Mutating a minibinder against a Fusarium oxysporum ketoreductase domain protein

The target, from a ketoreductase (KR) domain-containing protein of Fusarium oxysporum: MSSYVISGVSRGIGFELLRQLSENPANSVFGLVRNKAAVETKVAAEIGRSNIYIIQADTTDPDALKKAAQVVSEKTNGTLDYIIA

The starting binder, 66 residues long: DEAEAFVETFAEEMKASGRDLYVIAIQPGPVVKYRVTPDGELLAVREVDADSEDEYVEAVLRLIEQ

The site has three parts. The binder's first strand pairs with the target strand ending at Ala85. Its first helix covers a largely hydrophobic surface including target Val5, Leu65, Ala69 and Ile83, and its second helix lies along target Ile13, Leu17 and Leu21. Every structure and binding effect here comes from a prediction model, not from measurement.

Each variant mutates the incumbent, the best binder so far, and is compared with it. Only an improvement replaces the incumbent.

1. What does p.Phe6Gly + p.Tyr22Thr + p.Glu53Leu + p.Tyr56Lys do? It is predicted to impair binding. In the first helix, Phe6 fills a hollow lined by target Val5, Ser7, Leu32, Leu65, Ile83 and Ala85, whereas glycine only grazes Thr59 and Leu65. The other substituted positions keep their partners. The emptied hollow is a plausible cause, though no mutation is isolated.

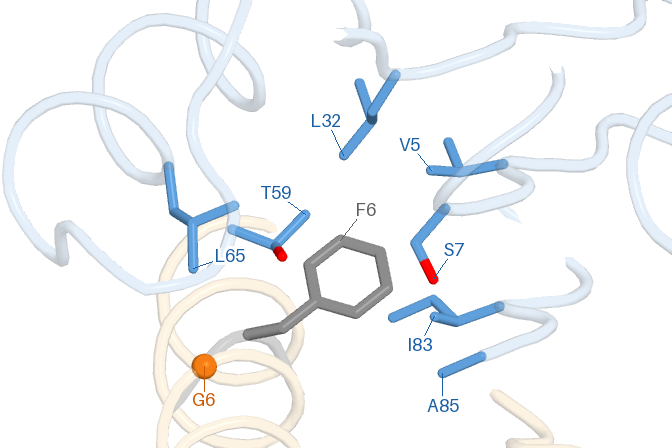
The p.Phe6Gly site with target Val5, Leu32, Leu65 and Ile83, showing the old side chain in gray, the new in orange and the target in blue. These views use one predicted model apiece and draw its polar contacts as dashes; only those that persist from model to model count as bonds in the text.

2. How does p.Val45Ala + p.Tyr56His fare? Predicted affinity increases, making this the incumbent. Position 45, in the third strand, has no lasting target contact, and His56, in the second helix, meets target Ile13 as tyrosine did. Binder Phe10 and Met14 newly reach target Leu80 and Val72, respectively, but the mutated sites offer no clear explanation.

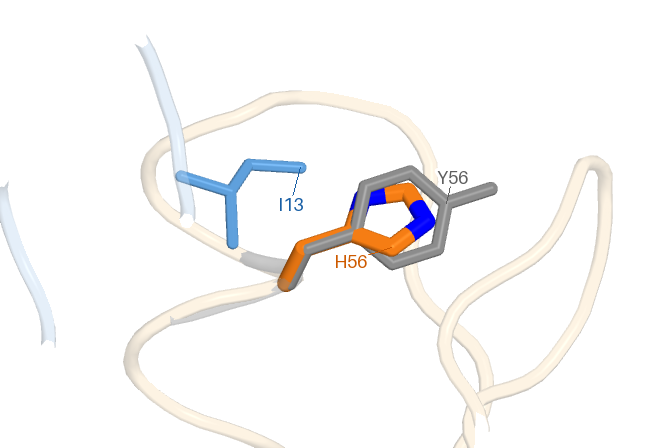
The p.Tyr56His mutation beside target Ile13.

3. What follows from p.Thr9Ile + p.Ala45Leu + p.Glu53Asp? The variant is expected to be a stronger binder and is carried forward. Ile9 keeps threonine's contacts with target Leu65 and Lys66 and adds Pro62, a nonpolar surface that plausibly suits it. Leu45 stays off the interface and Asp53 still meets target Ile13. The credit belongs to the set.

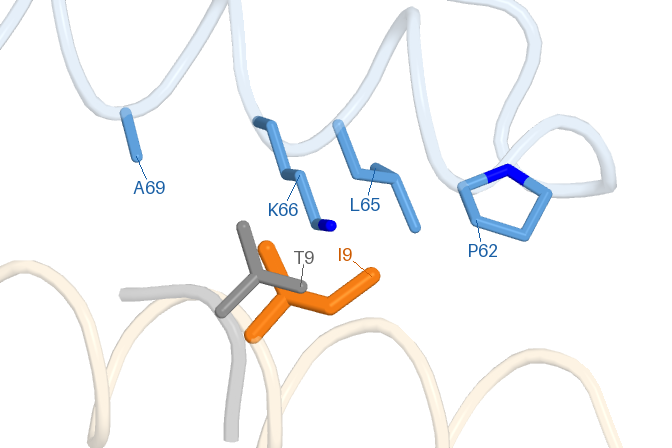
The p.Thr9Ile mutation with target Pro62, Leu65 and Lys66.

4. What about p.Ile9Thr + p.Phe10Leu + p.Leu21Asp? Predicted affinity decreases sharply. Thr9 gives up target Pro62, and Leu10 loses the ring's reach to Leu32, Ala68 and Val72. On the binder's first strand, Asp21 loses target Ile83 and only brushes Leu80 and Asp81. Lost hydrophobic contact and neighboring negative charges may both contribute.

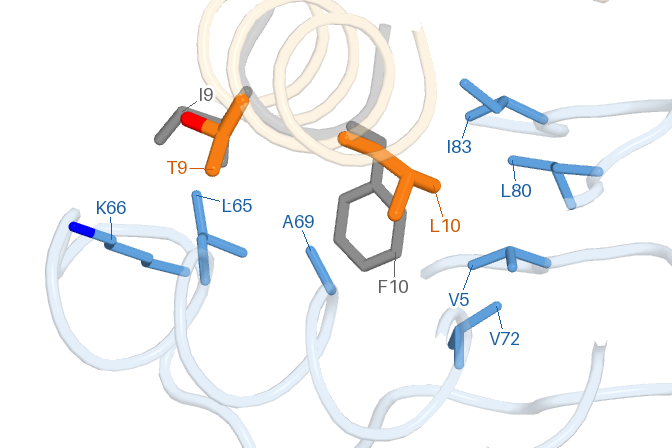
The p.Phe10Leu and p.Ile9Thr mutations with target Val5, Leu65, Lys66, Ala69 and Ile83.

5. What does p.Phe10Val do alone? It is expected to hurt binding. Phe10 bridges target Val5, Leu32, Ala68, Ala69, Val72 and Ile83, while valine retains only Ile83. The shorter side chain probably leaves this pocket underfilled.

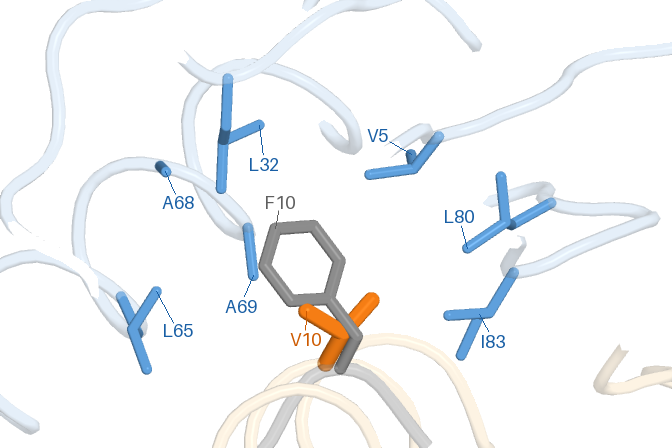
The p.Phe10Val mutation with target Val5, Leu32, Ala68, Ala69 and Ile83.

6. How does p.Ser17Asn + p.His56Trp + p.Val57Arg compare? It is expected to be a weaker binder. Loop residue Asn17 keeps target Thr79, and Trp56 keeps Ile13. Arg57, in the second helix, trades target Ile13 and Glu16 for Leu17 and a hydrogen bond to Gln20, while binder Ile26 also loses Ile13. The new bond may not repay the lost nonpolar cover.

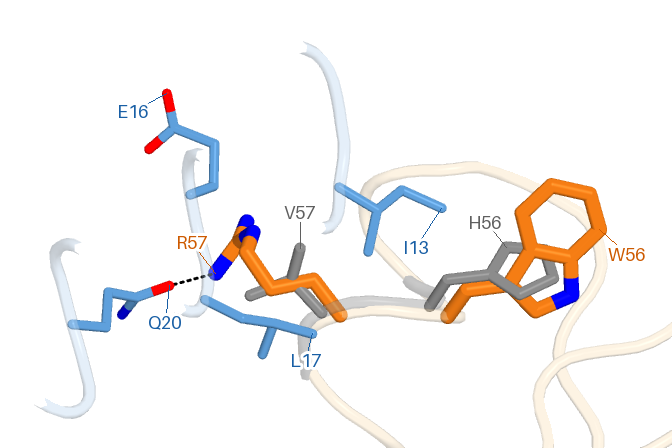
The p.Val57Arg and p.His56Trp mutations with target Ile13, Glu16, Leu17 and Gln20.

7. What is the effect of p.Leu21Lys? It is predicted to impair binding. The binder's leucine rests against target Leu80, Asp81 and Ile83, but lysine only skims the first two. Even with an acid nearby, a positive charge seems a poor substitute for a snug hydrophobic fit.

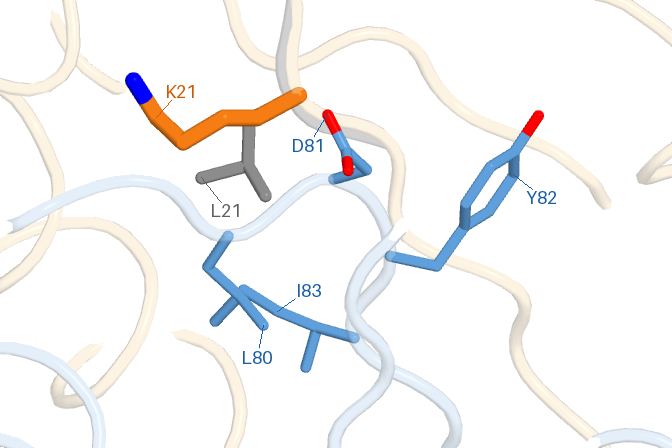
The p.Leu21Lys mutation with target Leu80, Asp81 and Ile83.

8. What happens with p.Ser17Val + p.Leu21Trp + p.Tyr22Leu + p.Val57Met? Predicted affinity decreases steeply. Val17 leaves target Thr79, Trp21 makes only glancing contacts, and Leu22 loses the backbone hydrogen bonds to target Asp81 and Ile83. Met57 does add target Leu17. Disrupted strand pairing, perhaps from tryptophan's bulk, is a likely contributor.

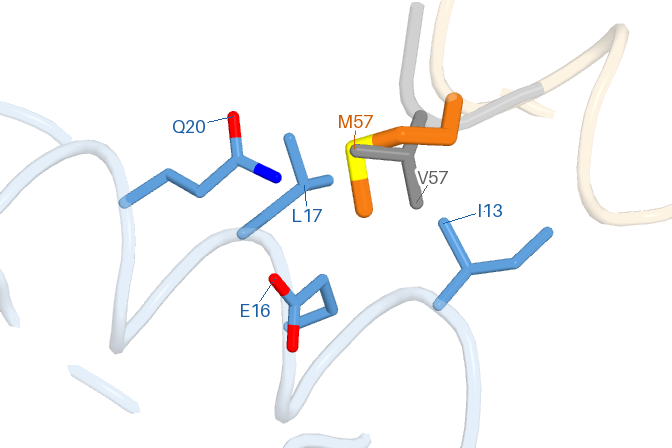
The p.Val57Met mutation with target Ile13, Glu16 and Leu17.

9. How does p.Glu2Arg fare? Predicted affinity is essentially unchanged. At the start of the first helix, arginine keeps contact with target Thr60 but drops glutamate's hydrogen bond to Thr59. Neither that bond nor the sign of the charge appears important.

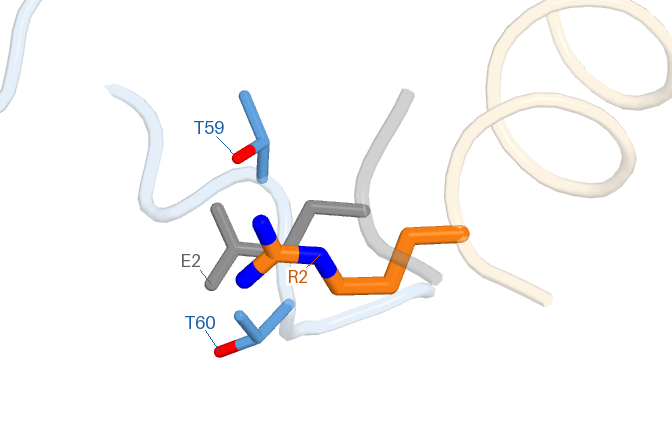
The p.Glu2Arg mutation with target Thr59 and Thr60.

10. And p.Glu2Leu? It is expected neither to help nor to hurt. Leucine lies against target Thr59, without the hydrogen bond or the Thr60 contact. This edge of the site seems to tolerate nonpolar side chains too.

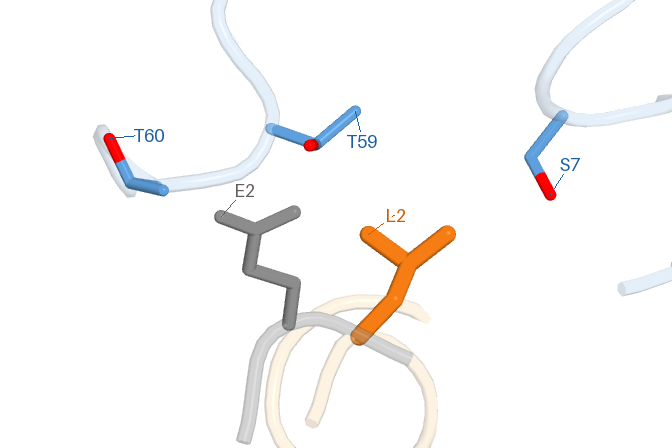
The p.Glu2Leu mutation with target Thr59 and Thr60.

11. What comes of p.Glu2Gln + p.Phe10Val + p.Glu13Gln + p.Met14Phe? Binding is predicted to stay about the same. Gln2 keeps target Thr60, and Val10 again touches only Ile83. However, Gln13 adds target Ser73, and Phe14 adds Val72, which Phe10 had covered. These gains may offset the cost that valine carries alone.

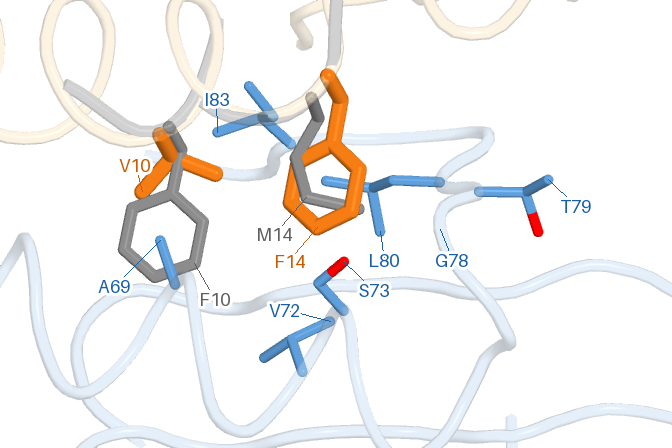
The p.Met14Phe and p.Phe10Val mutations with target Val72, Ser73, Leu80 and Ile83.

12. What does p.Phe6Met do? It is predicted to improve binding and becomes the incumbent. Methionine keeps the ring's partners except target Ala85, while binder Phe10 gains Leu80 and binder Glu13 gains Gln70 and Ser73. A flexible hydrophobic chain may fill the hollow while letting the helix settle better.

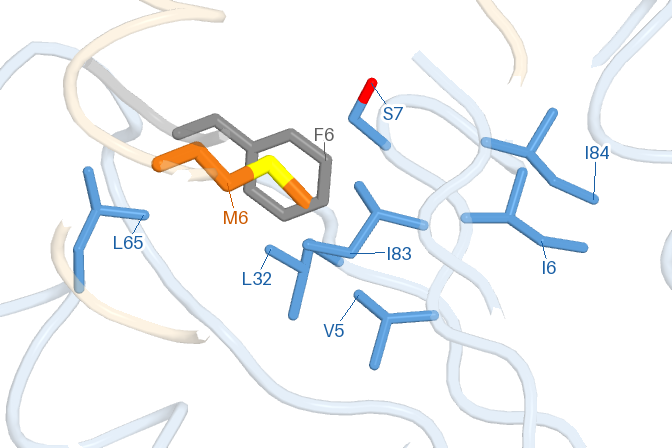
The p.Phe6Met mutation with target Val5, Ser7, Leu32, Leu65 and Ile83.

13. How does p.Glu2Ala + p.Met14Phe compare? Predicted affinity holds roughly level. Ala2 touches target Thr59 without a hydrogen bond. Phe14 covers the same patch as methionine, target Val72, Ser73 and Gly78 through Leu80, so either large hydrophobic residue appears to serve.

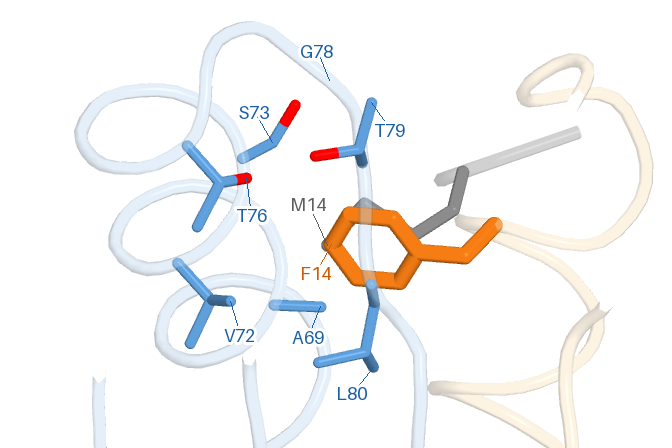
The p.Met14Phe mutation with target Val72, Ser73, Gly78, Thr79 and Leu80.

14. What about p.Ile26Val? It is expected to bind about as well as the incumbent. On the first strand, valine preserves both the contact with target Ile13 and the backbone hydrogen bond to Ala85. Isoleucine's extra carbon seems dispensable.

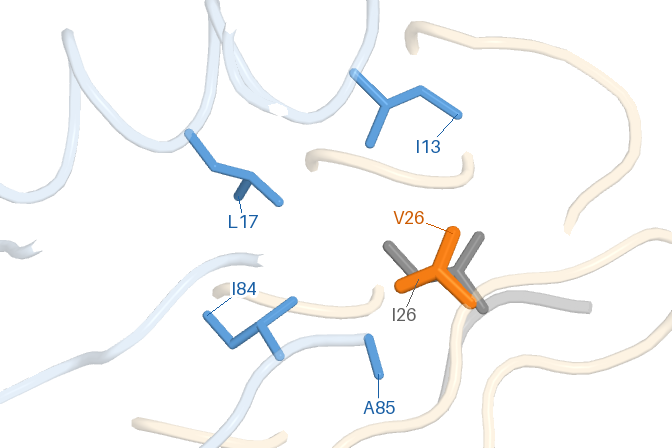
The p.Ile26Val mutation with target Ile13 and Ala85.

15. What follows from p.Tyr22Lys? Predicted affinity decreases. Lysine keeps the backbone hydrogen bonds to target Asp81 and Ile83 and still touches Tyr82. With the partners unchanged, a flexible chain may simply cover the target's ring less well than tyrosine does.

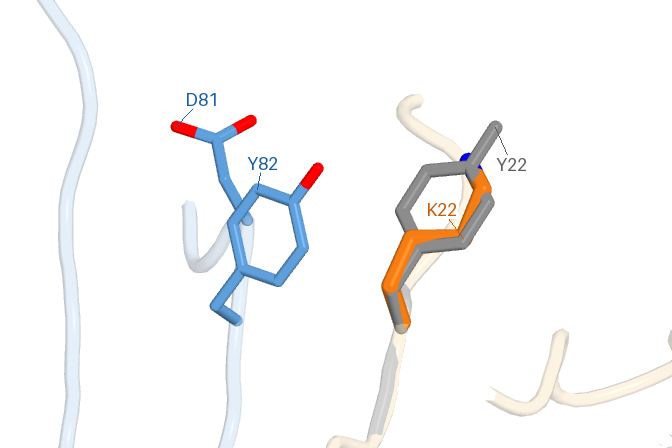
The p.Tyr22Lys mutation with target Asp81 and Tyr82.

16. How does p.Phe10Tyr + p.Ile26Met fare? It is expected to hurt binding. Tyr10 hydrogen-bonds to the backbone of target Ala69 but loses Leu32 and Ala68. Met26 adds side-chain contact with target Leu17 and Ala85. A hydroxyl may sit poorly in the hydrophobic pocket, although methionine could also be responsible.

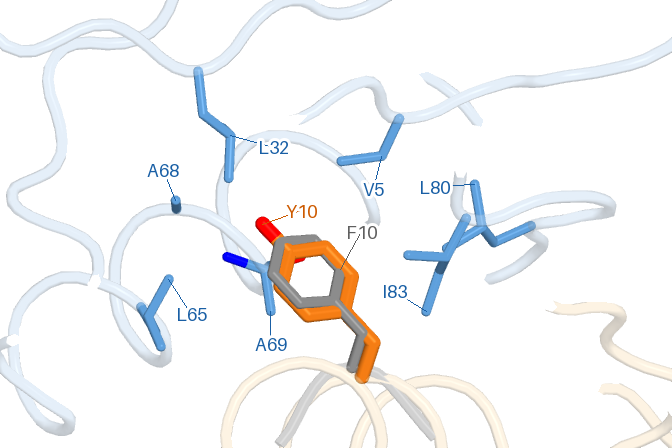
The p.Phe10Tyr mutation with target Val5, Leu32, Ala68 and Ala69.

17. What is the effect of p.Tyr22Ser? The variant is expected to be a much weaker binder. The backbone bonds and the contact with target Tyr82 persist, so the list of partners does not explain the drop. Serine offers even less surface than lysine and favors strands less than tyrosine, and either could matter.

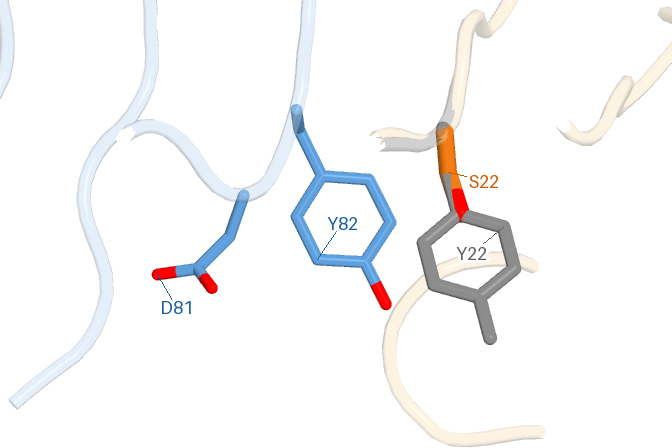
The p.Tyr22Ser mutation with target Asp81 and Tyr82.

18. What happens with p.Phe10Ile + p.Glu13Asp + p.Tyr22Phe + p.Val23Ala? It is predicted to impair binding severely. Ile10 retains only target Ala69 and Ile83, and the shorter Asp13 loses Gln70 and Ser73. Phe22 keeps tyrosine's contacts, and Ala23, like valine, hardly meets Ile83. A loosened first helix is plausible, but the strand mutations cannot be cleared.

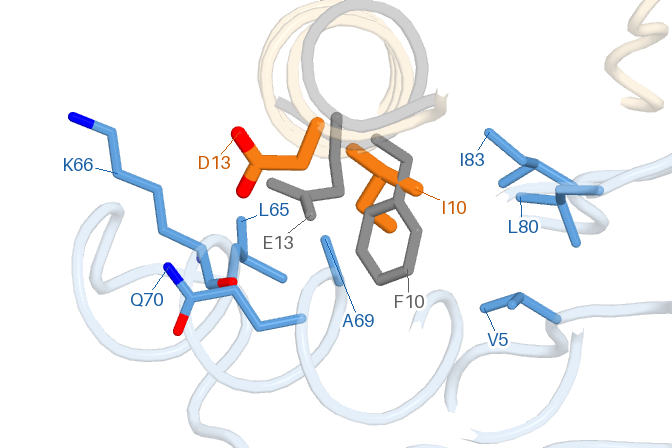
The p.Phe10Ile and p.Glu13Asp mutations with target Ala69, Gln70, Leu80 and Ile83.

19. What does p.Ala3Leu + p.Ala16Asp + p.Pro30Arg + p.Ser52Thr do? It is expected to help binding and takes over as incumbent. Leu3, like alanine, only brushes target Ala85, and the other three positions have no persistent target contact. Binder Arg19 gains a hydrogen bond to the backbone of target Met1, and Ile26 adds side-chain contact with Ala85. The benefit may be indirect and cannot be assigned to one mutation.

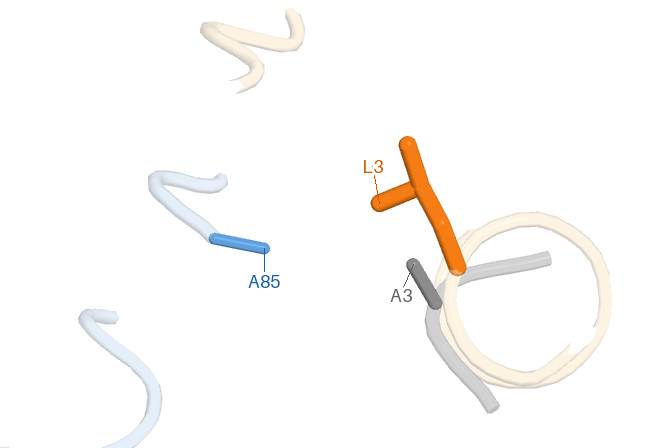
The p.Ala3Leu mutation near target Ala85.

The best design is variant 19, which inherits variants 2, 3 and 12. It has a confidently modelled interface and is predicted to bind far better than the starting binder.

Its sequence is: DELEAMVEIFAEEMKDSGRDLYVIAIQPGRVVKYRVTPDGELLALREVDADTDDEHVEAVLRLIEQ

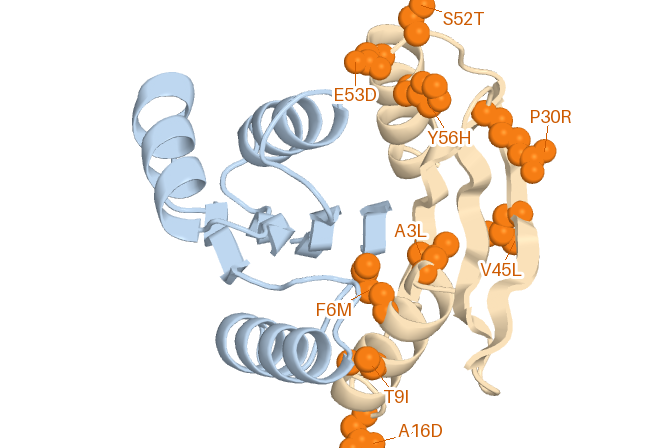
The final complex, with the target in pale blue, the binder in pale orange and side chains that differ from the start as orange spheres.

The predictions favor a paired strand flanked by well-fitted hydrophobic side chains. Binder positions 22, 24 and 26 make the backbone bonds to target Asp81, Ile83 and Ala85. Tyrosine is preferred at 22, leucine at 21, and isoleucine or valine at 26. The first helix does best with methionine at 6 and phenylalanine at 10, accepts methionine or phenylalanine at 14, and carries isoleucine at 9, which was never tested alone. Position 2 is permissive. In the second helix, Val57, Val60, Leu61 and Ile64 supply nonpolar cover, though only 57 was varied.

The predictions argue against charge at 21, lysine or serine at 22, and shrinking 10 without compensation nearby. On the weaker evidence of combined mutations, they also disfavor glycine at 6, tyrosine at 10, tryptophan at 21 and arginine at 57.